# Reshaping a nanobody against a GIY-YIG nuclease

A phenylalanine juts from one helix of the target, a GIY-YIG nuclease family protein from Nevskiaceae. An alanine and an isoleucine flank it, with a tyrosine-bearing strand and several basic side chains nearby. The starting nanobody was modelled against this surface.

Target sequence: MPDSPAPAPWYVYMLECTGDLLYTGVTPDVAQRFEKHRSGRGAAFTRINPPLRVLAALACENRSAALKAEAALKKRRRPAKLAWVRENPWPT

Starting nanobody: QVQLQESGGGLVQAGGSLRLSCAASGHTFSTYYMGWFRQAPGKEREFVGAINRKGDRTSYADSVKDRFTISRDNAKNTVYLEMNNLKPEDTAVYYCAAFDVPNPSDDPEDSVAYWGQGTQVTVSS

Co-folded model of the target and the binder:
């Protein structure tokens, strides 16, 4: 039911990082963002705790929607974050 | 609670070096990632760098990479910022920060649990 090409979506995503850390972020391009994290050009804490893989991502209408989803996800404790991961698998 | 106090700021010529210290008091210093932020006049506070609990892994903002070094001495409850090859654009108030078990996201400031009071660094040309 898409009537016209939609703008490129923004994603809220979650990475598994070393140190048993779950990293949350937003991006228009999950694969590109993951590679930035892996190469040490992504974020301060992913340079300290390198990413192992993308666990999940959810397409959002726009950047504002993705930021809201990110904020909500950050507030969740680990079991609820992992439940979200199961609901929003990233294609691998 | 953790209280953080920076020292070692001052006036330095461009190209010079300065070492900041941040003494922590209160609970369990060794359980925190530690880091530094800075705020230049009229600008937003920006991340400078961070160091893990053990002190063996660090991360730096691109603007200071290869010039600044963060280290820590857990026995003295102290984190350090060694600044070399200083430039006028490094002029800022420098803040020590303790991160509560990093809440990893794109914005390191979101993970700060405790802030220091700040120390002025002024780099003259």
């Amino acid at each position: 039911m898409p009537d016209s090409p939609a703008p490129a979506p923004w994603y809220v995503y979650m990475l598994e990082c070393t140190g048993d850390l779950l990293y949350t972020g937003v991006t228009p391009d999950v694969a590109q963002r993951f590679e930035k994290h892996r190469s040490g050009r992504g974020a301060a804490f992913t340079r300290i705790n390198p990413p192992l893989r993308v666990l999940a991502a959810l397409a959002c209408e726009n950047r504002s929607a993705a930021l809201k989803a990110e904020a909500a996800l950050k507030k969740r404790r680990r079991p609820a974050k992992l439940a979200w991961v199961r609901e929003n698998p990233w294609p691998t | 609670q953790v209280q953080l106090q920076e020292s070692g700021g001052g006036l330095v010529q461009a190209g010079g070096s300065l070492r900041l210290s941040c003494a922590a008091s209160g609970h369990t210093f060794s359980t925190y990632y530690m880091g530094w932020f800075r705020q230049a006049p009229g600008k937003e506070r920006e991340f400078v760098g961070a160091i893990n609990r053990k002190g063996d892994r660090t991360s730096y903002a691109d603007s200071v990479k290869d010039r600044f070094t963060i280290s820590r001495d857990n026995a003295k409850n102290t984190v350090y910022l060694e600044m070399n090859n200083l430039k006028p654009e490094d002029t800022a108030v420098y803040y020590c920060a303790a991160f509560d078990v990093p809440n990893p996201s794109d914005d390191p400031e979101d993970s700060v649990a405790y802030w220091g009071q700040g120390t002025q660094v002024t780099v003259s040309s």

All structures and binding outcomes here were computed, and none was measured. Residues are numbered sequentially along each chain, not by an antibody scheme. Each mutant was built on and compared with the parent, meaning the best design up to that point.

## N103G

N103, in the binder's CDR3, only grazed the target's K74 and K81. Relative to the parent, N103G was predicted to bind worse. The mutant could not be placed on the target with confidence. So little contact was at stake that the asparagine may have mattered more for the shape of its loop.

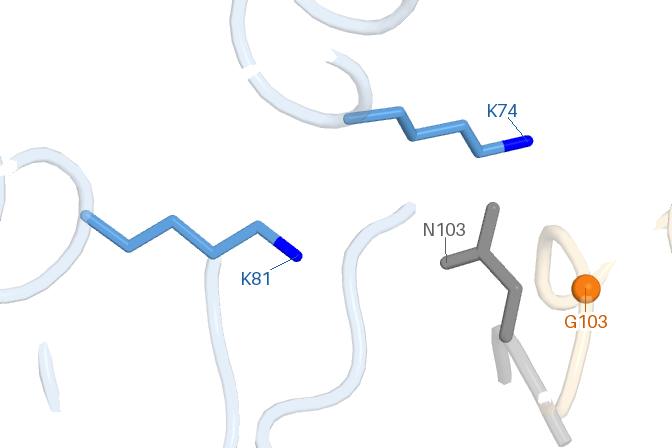
N103G laid onto the parent's pose near target K74 and K81, with the old side chain in gray, the new one in orange and target residues in blue. Only one of the repeated predictions is pictured each time, with dashes for its possible hydrogen bonds; the description keeps to bonds found in a majority of the models.

## Y33R

The binder's Y33, in CDR1, packed against target F45 and I48 and hydrogen-bonded to N49. The Y33R mutant's predicted hold on the target was looser than the parent's. No reliable pose emerged. Arginine can donate hydrogen bonds, but a flexible, charged chain is probably a poor substitute for a ring lying against nonpolar groups.

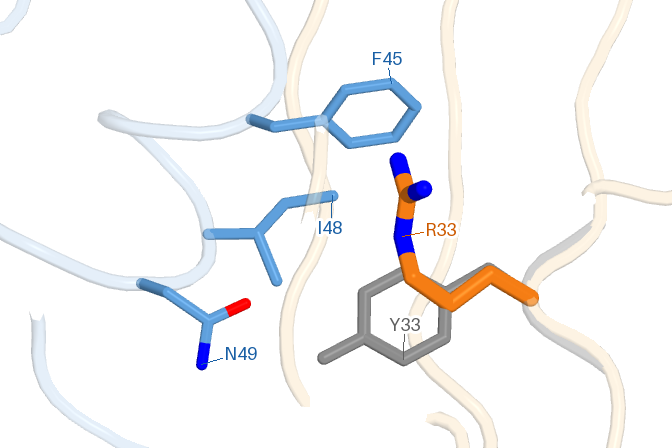
Y33R laid onto the parent's pose, with target F45, I48 and N49.

## F99M

F99, in the binder's CDR3, rested against target F45. In the model, F99M conferred diminished binding. Its placement was uncertain, so no new contacts could be read. Methionine kept the position hydrophobic, which suggests that side-chain shape mattered as well.

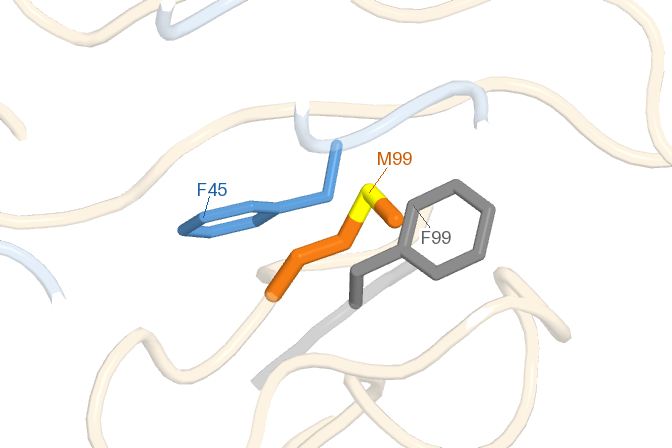
F99M beside target F45.

## Y33V + S105Y

This mutant altered the binder's Y33, with its contacts to target F45, I48 and N49, and CDR3's S105. The serine packed on and hydrogen-bonded to target K74, while its backbone bonded to Y23. The complex was predicted to be looser than the parent's, and its geometry was unresolved. Valine cannot form tyrosine's side-chain hydrogen bond, and a ring at 105 may have crowded the site, but the two effects could not be separated.

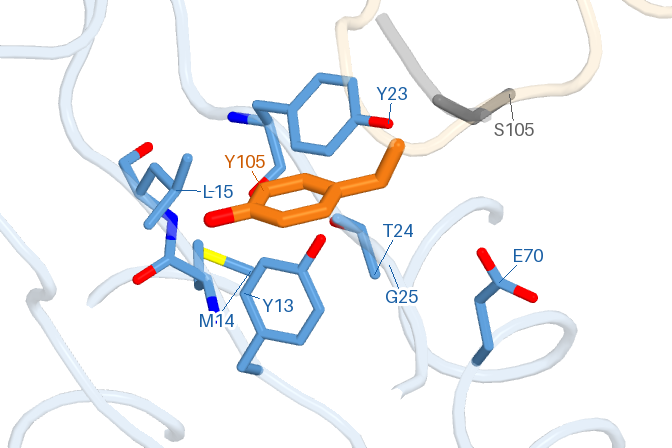
S105Y, from Y33V + S105Y, laid onto the parent's pose near target Y23, T24, G25 and E70.

## N103F

An aromatic ring replaced the binder asparagine that brushed target K74 and K81. N103F was expected to bind worse than the parent. A ring can lie along a lysine's carbon chain, but no trustworthy pose showed this one doing so, and the cause of the loss remained open.

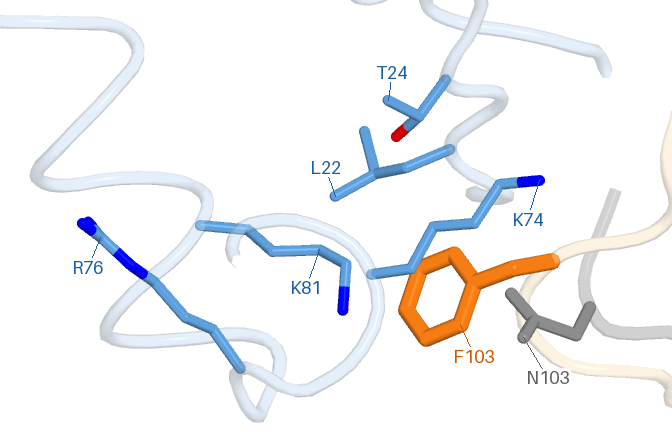
N103F with target L22, T24, K74, R76 and K81.

## Y33V + F99W

The binder's Y33 and F99 both packed on target F45, and Y33 also reached I48 and N49. With one shrunk and the other enlarged, the computed hold on the target was looser. The model settled on no dependable arrangement. Extra bulk at 99 apparently did not make up for the missing tyrosine, and may have been a burden itself.

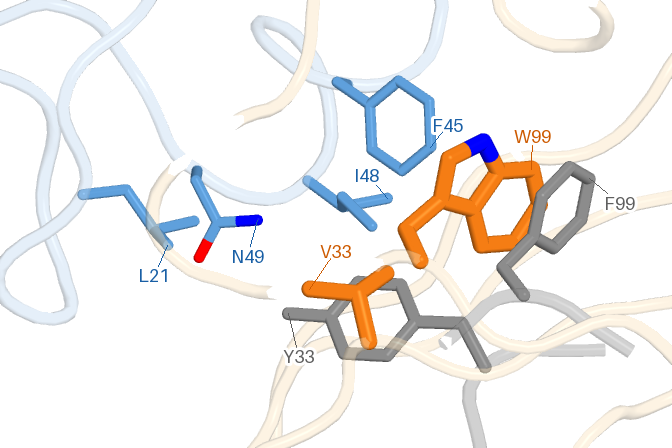
Y33V + F99W with target L21, F45, I48 and N49.

## P108V + S111G

In the binder's CDR3, P108 lay against target A44 and S111 against F45. Together, the changes were predicted to confer diminished binding. The mutant had no convincing pose. Removing a proline and adding a glycine both free the backbone, so this stretch may have become too mobile, although neither change was tested alone.

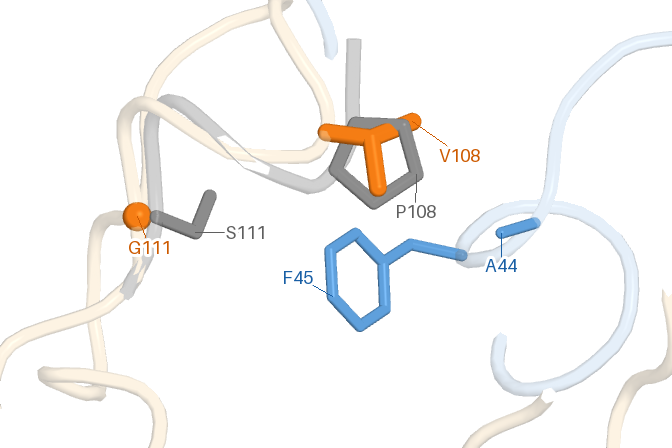
P108V + S111G laid onto the parent's pose, with target A44 and F45.

## I51L + N103R

Both binder positions were marginal: I51 in CDR2 skimmed target I48, as N103 did K74 and K81. The modelled complex was looser than the parent's, with no secure placement. Arginine would bring positive charge close to the target's lysines, a plausible penalty, but a contribution from I51L could not be excluded.

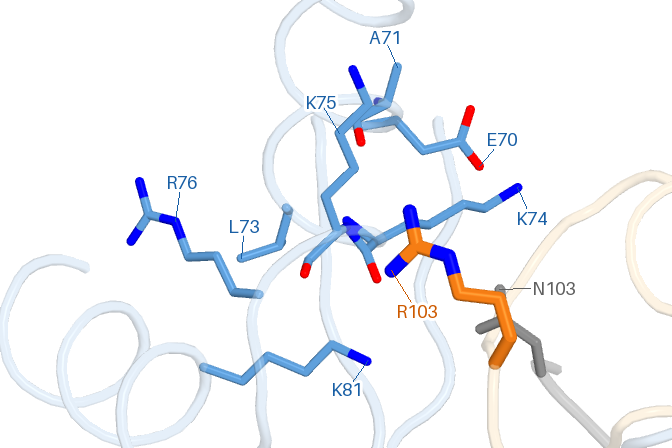
N103R, from I51L + N103R, laid onto the parent's pose near target E70, K74, K75, R76 and K81.

## Y33S

Serine retained a hydroxyl but dropped the ring with which the binder's Y33 spanned target F45, I48 and N49. The prediction was that Y33S bound worse than the parent. Its contacts could not be assigned reliably. A hydroxyl so close to the backbone probably could not reach N49, and little would remain to cover I48.

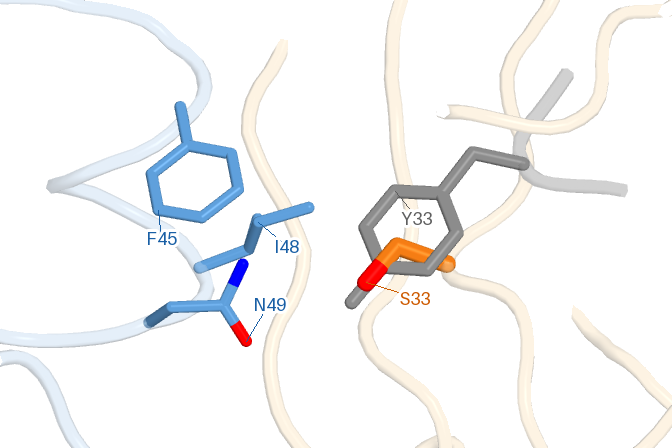
Y33S with target F45, I48 and N49.

## N103Y

Tyrosine offered both a ring and a polar tip where the binder's N103 lightly met target K74 and K81. The mutant's predicted grip was looser than the parent's, and its pose was again uncertain. Glycine and two aromatic residues had now each fallen short of asparagine, a preference the sparse contacts did not explain.

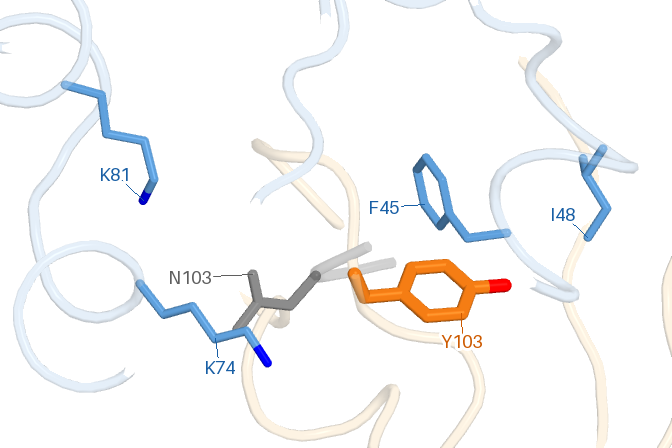
N103Y with target F45, I48, K74 and K81.

## R57Y

The binder's R57, in CDR2, hydrogen-bonded to the backbone of target R47 and I48 and packed on I48 and P50. R57Y conferred diminished binding in the calculation. No well-supported pose was found. Arginine can offer several hydrogen-bond donors to the carbonyls exposed at the end of a helix, which a single tyrosine hydroxyl probably could not match.

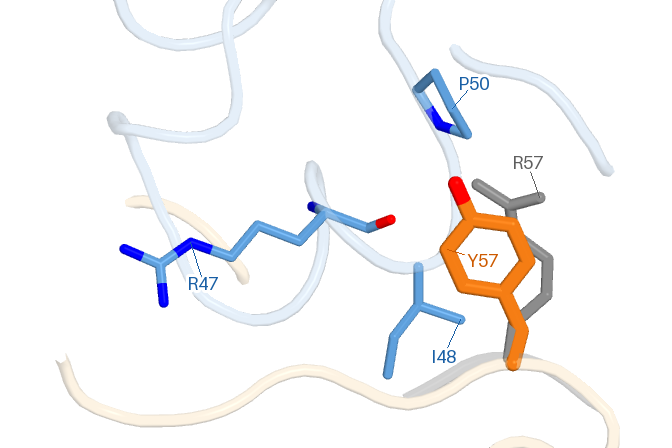
R57Y laid onto the parent's pose, with target R47, I48 and P50.

## F99I + P104M

Both changes fell in the binder's CDR3, where F99 packed on target F45 and P104 on Y23 and F45. The complex was predicted to be tighter than the parent's, and this mutant became the new parent.

I99 and M104 each packed on F45, while the binder's Y33 no longer did and position 104 lost its packing on Y23. With no added contacts to explain the gain, a better fit around F45 is only an inference. Branched isoleucine may have suited 99 better than methionine had, or P104M may have supplied the whole benefit.

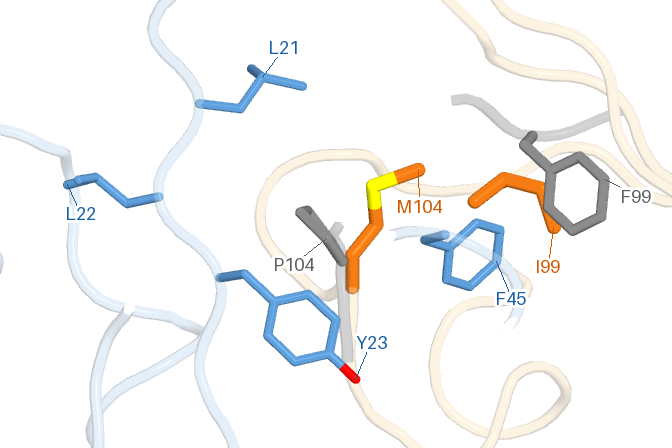
F99I + P104M with target L21, L22, Y23 and F45.

## P102G

The binder's P102 hydrogen-bonded through its backbone to target K81. Relative to the parent, P102G was predicted to bind better, and it was carried forward alongside I99 and M104.

G102 kept the bond to K81, and the differences appeared elsewhere. The binder's M104 now also packed on target C17, L21 and Y23, while S105 lost its backbone bond to Y23. Glycine allows backbone angles closed to other residues, and it probably let the loop lay the methionine against the target's strands.

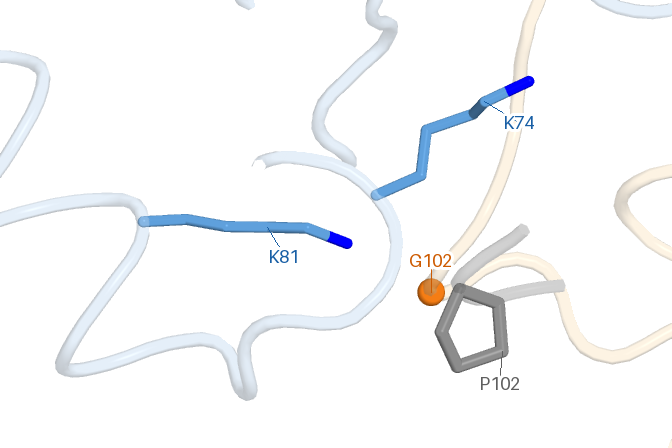
P102G with target K74 and K81.

## N103G revisited

In the remodelled CDR3, N103 still made only glancing contact with target K74 and K81. With glycine there, the modelled hold was looser than the parent's. G103 stayed just within reach of both lysines, but the binder's M104 lost its packing on target C17. This supported the idea that asparagine helped to shape the loop, here positioning its neighbor.

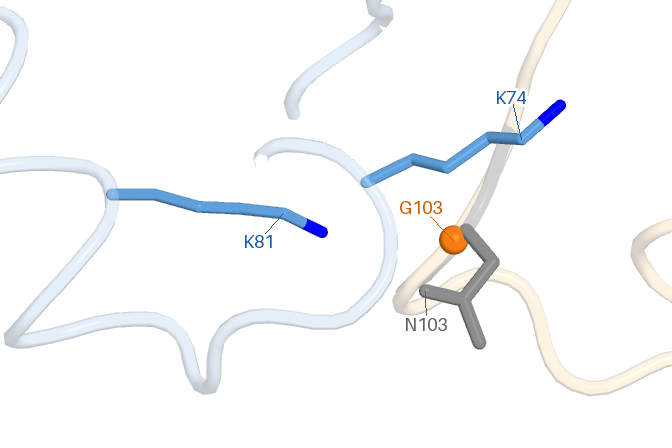
N103G in the remodelled loop, with target K74 and K81.

## G102L

Leucine added a side chain to the binder's G102, whose backbone bonded to target K81. G102L was computed to confer diminished binding. The bond survived and the leucine found no new packing, while the binder's M104 again drew away from target C17. Like proline, leucine may have restricted a backbone that needed glycine's freedom.

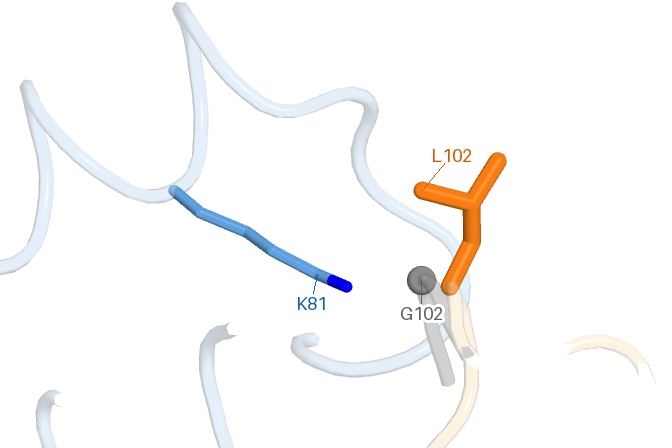
G102L beside target K81.

## S59E

In the parent, CDR2's S59 hydrogen-bonded to the backbone of target A44 and packed on A44, R47 and I48. The S59E complex was predicted to be far looser.

E59 formed a salt bridge with target R47 and still packed on R47 and I48, but lost hold of A44. The binder's Y60 lost its backbone bond to R47, and M104 left target C17, although D106 gained packing on Y23. An exposed salt bridge apparently could not repay the loss of a small residue's close fit against the helix.

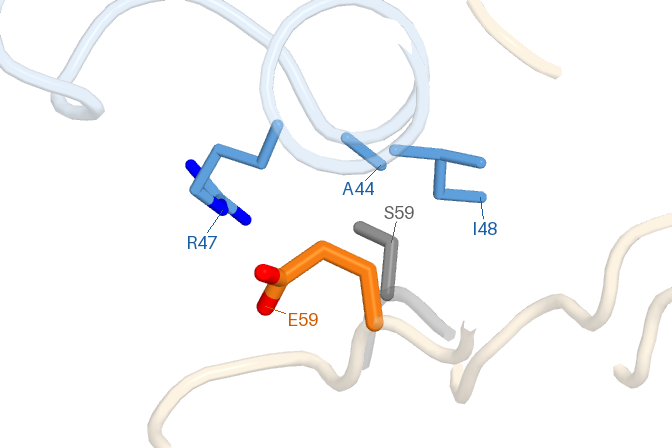
S59E with target A44, R47 and I48.

## Y33T

By now the binder's Y33 packed only on target I48, while still bonding to N49. Y33T was predicted to bind far worse than the parent, and no credible pose remained. Threonine has both a methyl and a hydroxyl but, like serine, probably lacked the reach. The tyrosine seemed important even without its contact to F45.

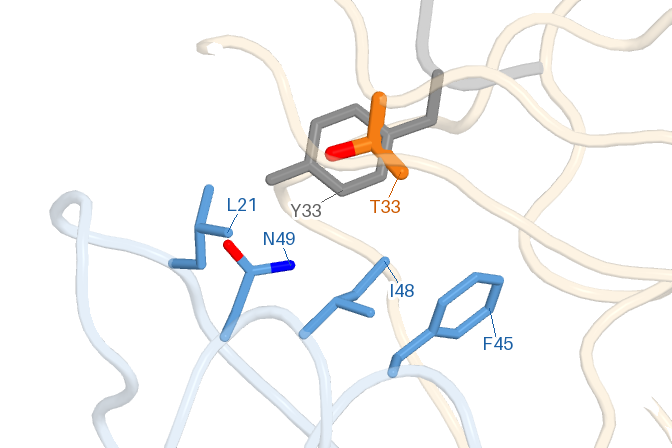
Y33T with target L21, F45, I48 and N49.

## A50L

The binder's A50, in CDR2, scarcely reached target F45 and I48. The A50L mutant's predicted hold was firmer than the parent's, and the change was kept.

L50 packed on target A44, F45 and I48. In CDR3, V101 gained packing on target F45 and M104 on L22. Leucine probably filled a gap that alanine had left over the helix's nonpolar face, burying more surface without introducing a charge.

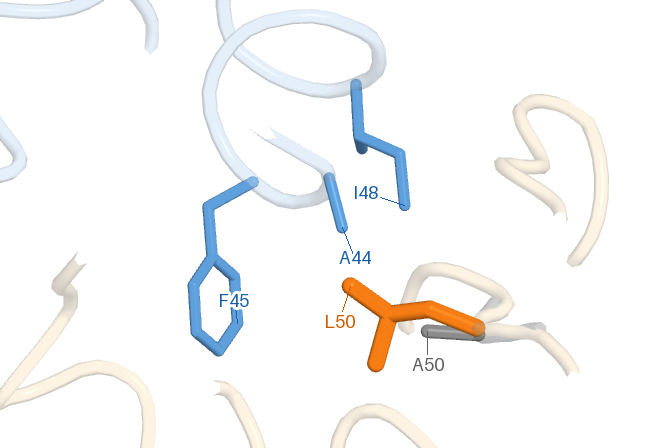
A50L with target A44, F45 and I48.

## The resulting design

The best design carried A50L + F99I + P102G + M104 in place of P104. It was predicted to bind far better than the starting nanobody, with a confidently modelled interface.

Final nanobody: QVQLQESGGGLVQAGGSLRLSCAASGHTFSTYYMGWFRQAPGKEREFVGLINRKGDRTSYADSVKDRFTISRDNAKNTVYLEMNNLKPEDTAVYYCAAIDVGNMSDDPEDSVAYWGQGTQVTVSS

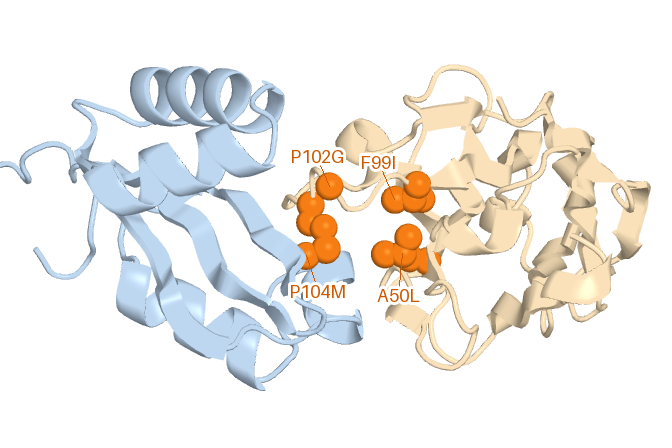
The final complex, with the target in pale blue, the binder in pale orange and the side chains that differ from the start as orange spheres.

## What this target wants from a binder

The predictions favored close, largely nonpolar packing around target A44, F45 and I48. Binder L50 touched all three, while I99, V101, P108 and S111 gathered around F45. A long, flexible hydrophobic residue at 104 extended this patch to target C17, L21, L22 and Y23, and paired its backbone with T24. It appeared to fit best with glycine at 102 and asparagine at 103, although the individual merits of I99 and M104 were never isolated.

Around that core, the models favored tyrosine at binder position 33 to reach target I48 and N49, arginine at 57 for the backbone of target R47 and I48, and a small serine at 59 against A44. The binder's D106 and D110 formed salt bridges with target R33 and K74, respectively, though neither aspartate was varied.

The predictions argued against replacing binder Y33, R57 or N103, putting proline or leucine at 102, and forcing a long acidic side chain into 59. Light contact alone was a poor guide to where a change would help: the gap at binder position 50 took a leucine well, whereas every mutant altered at 103 was predicted to bind worse.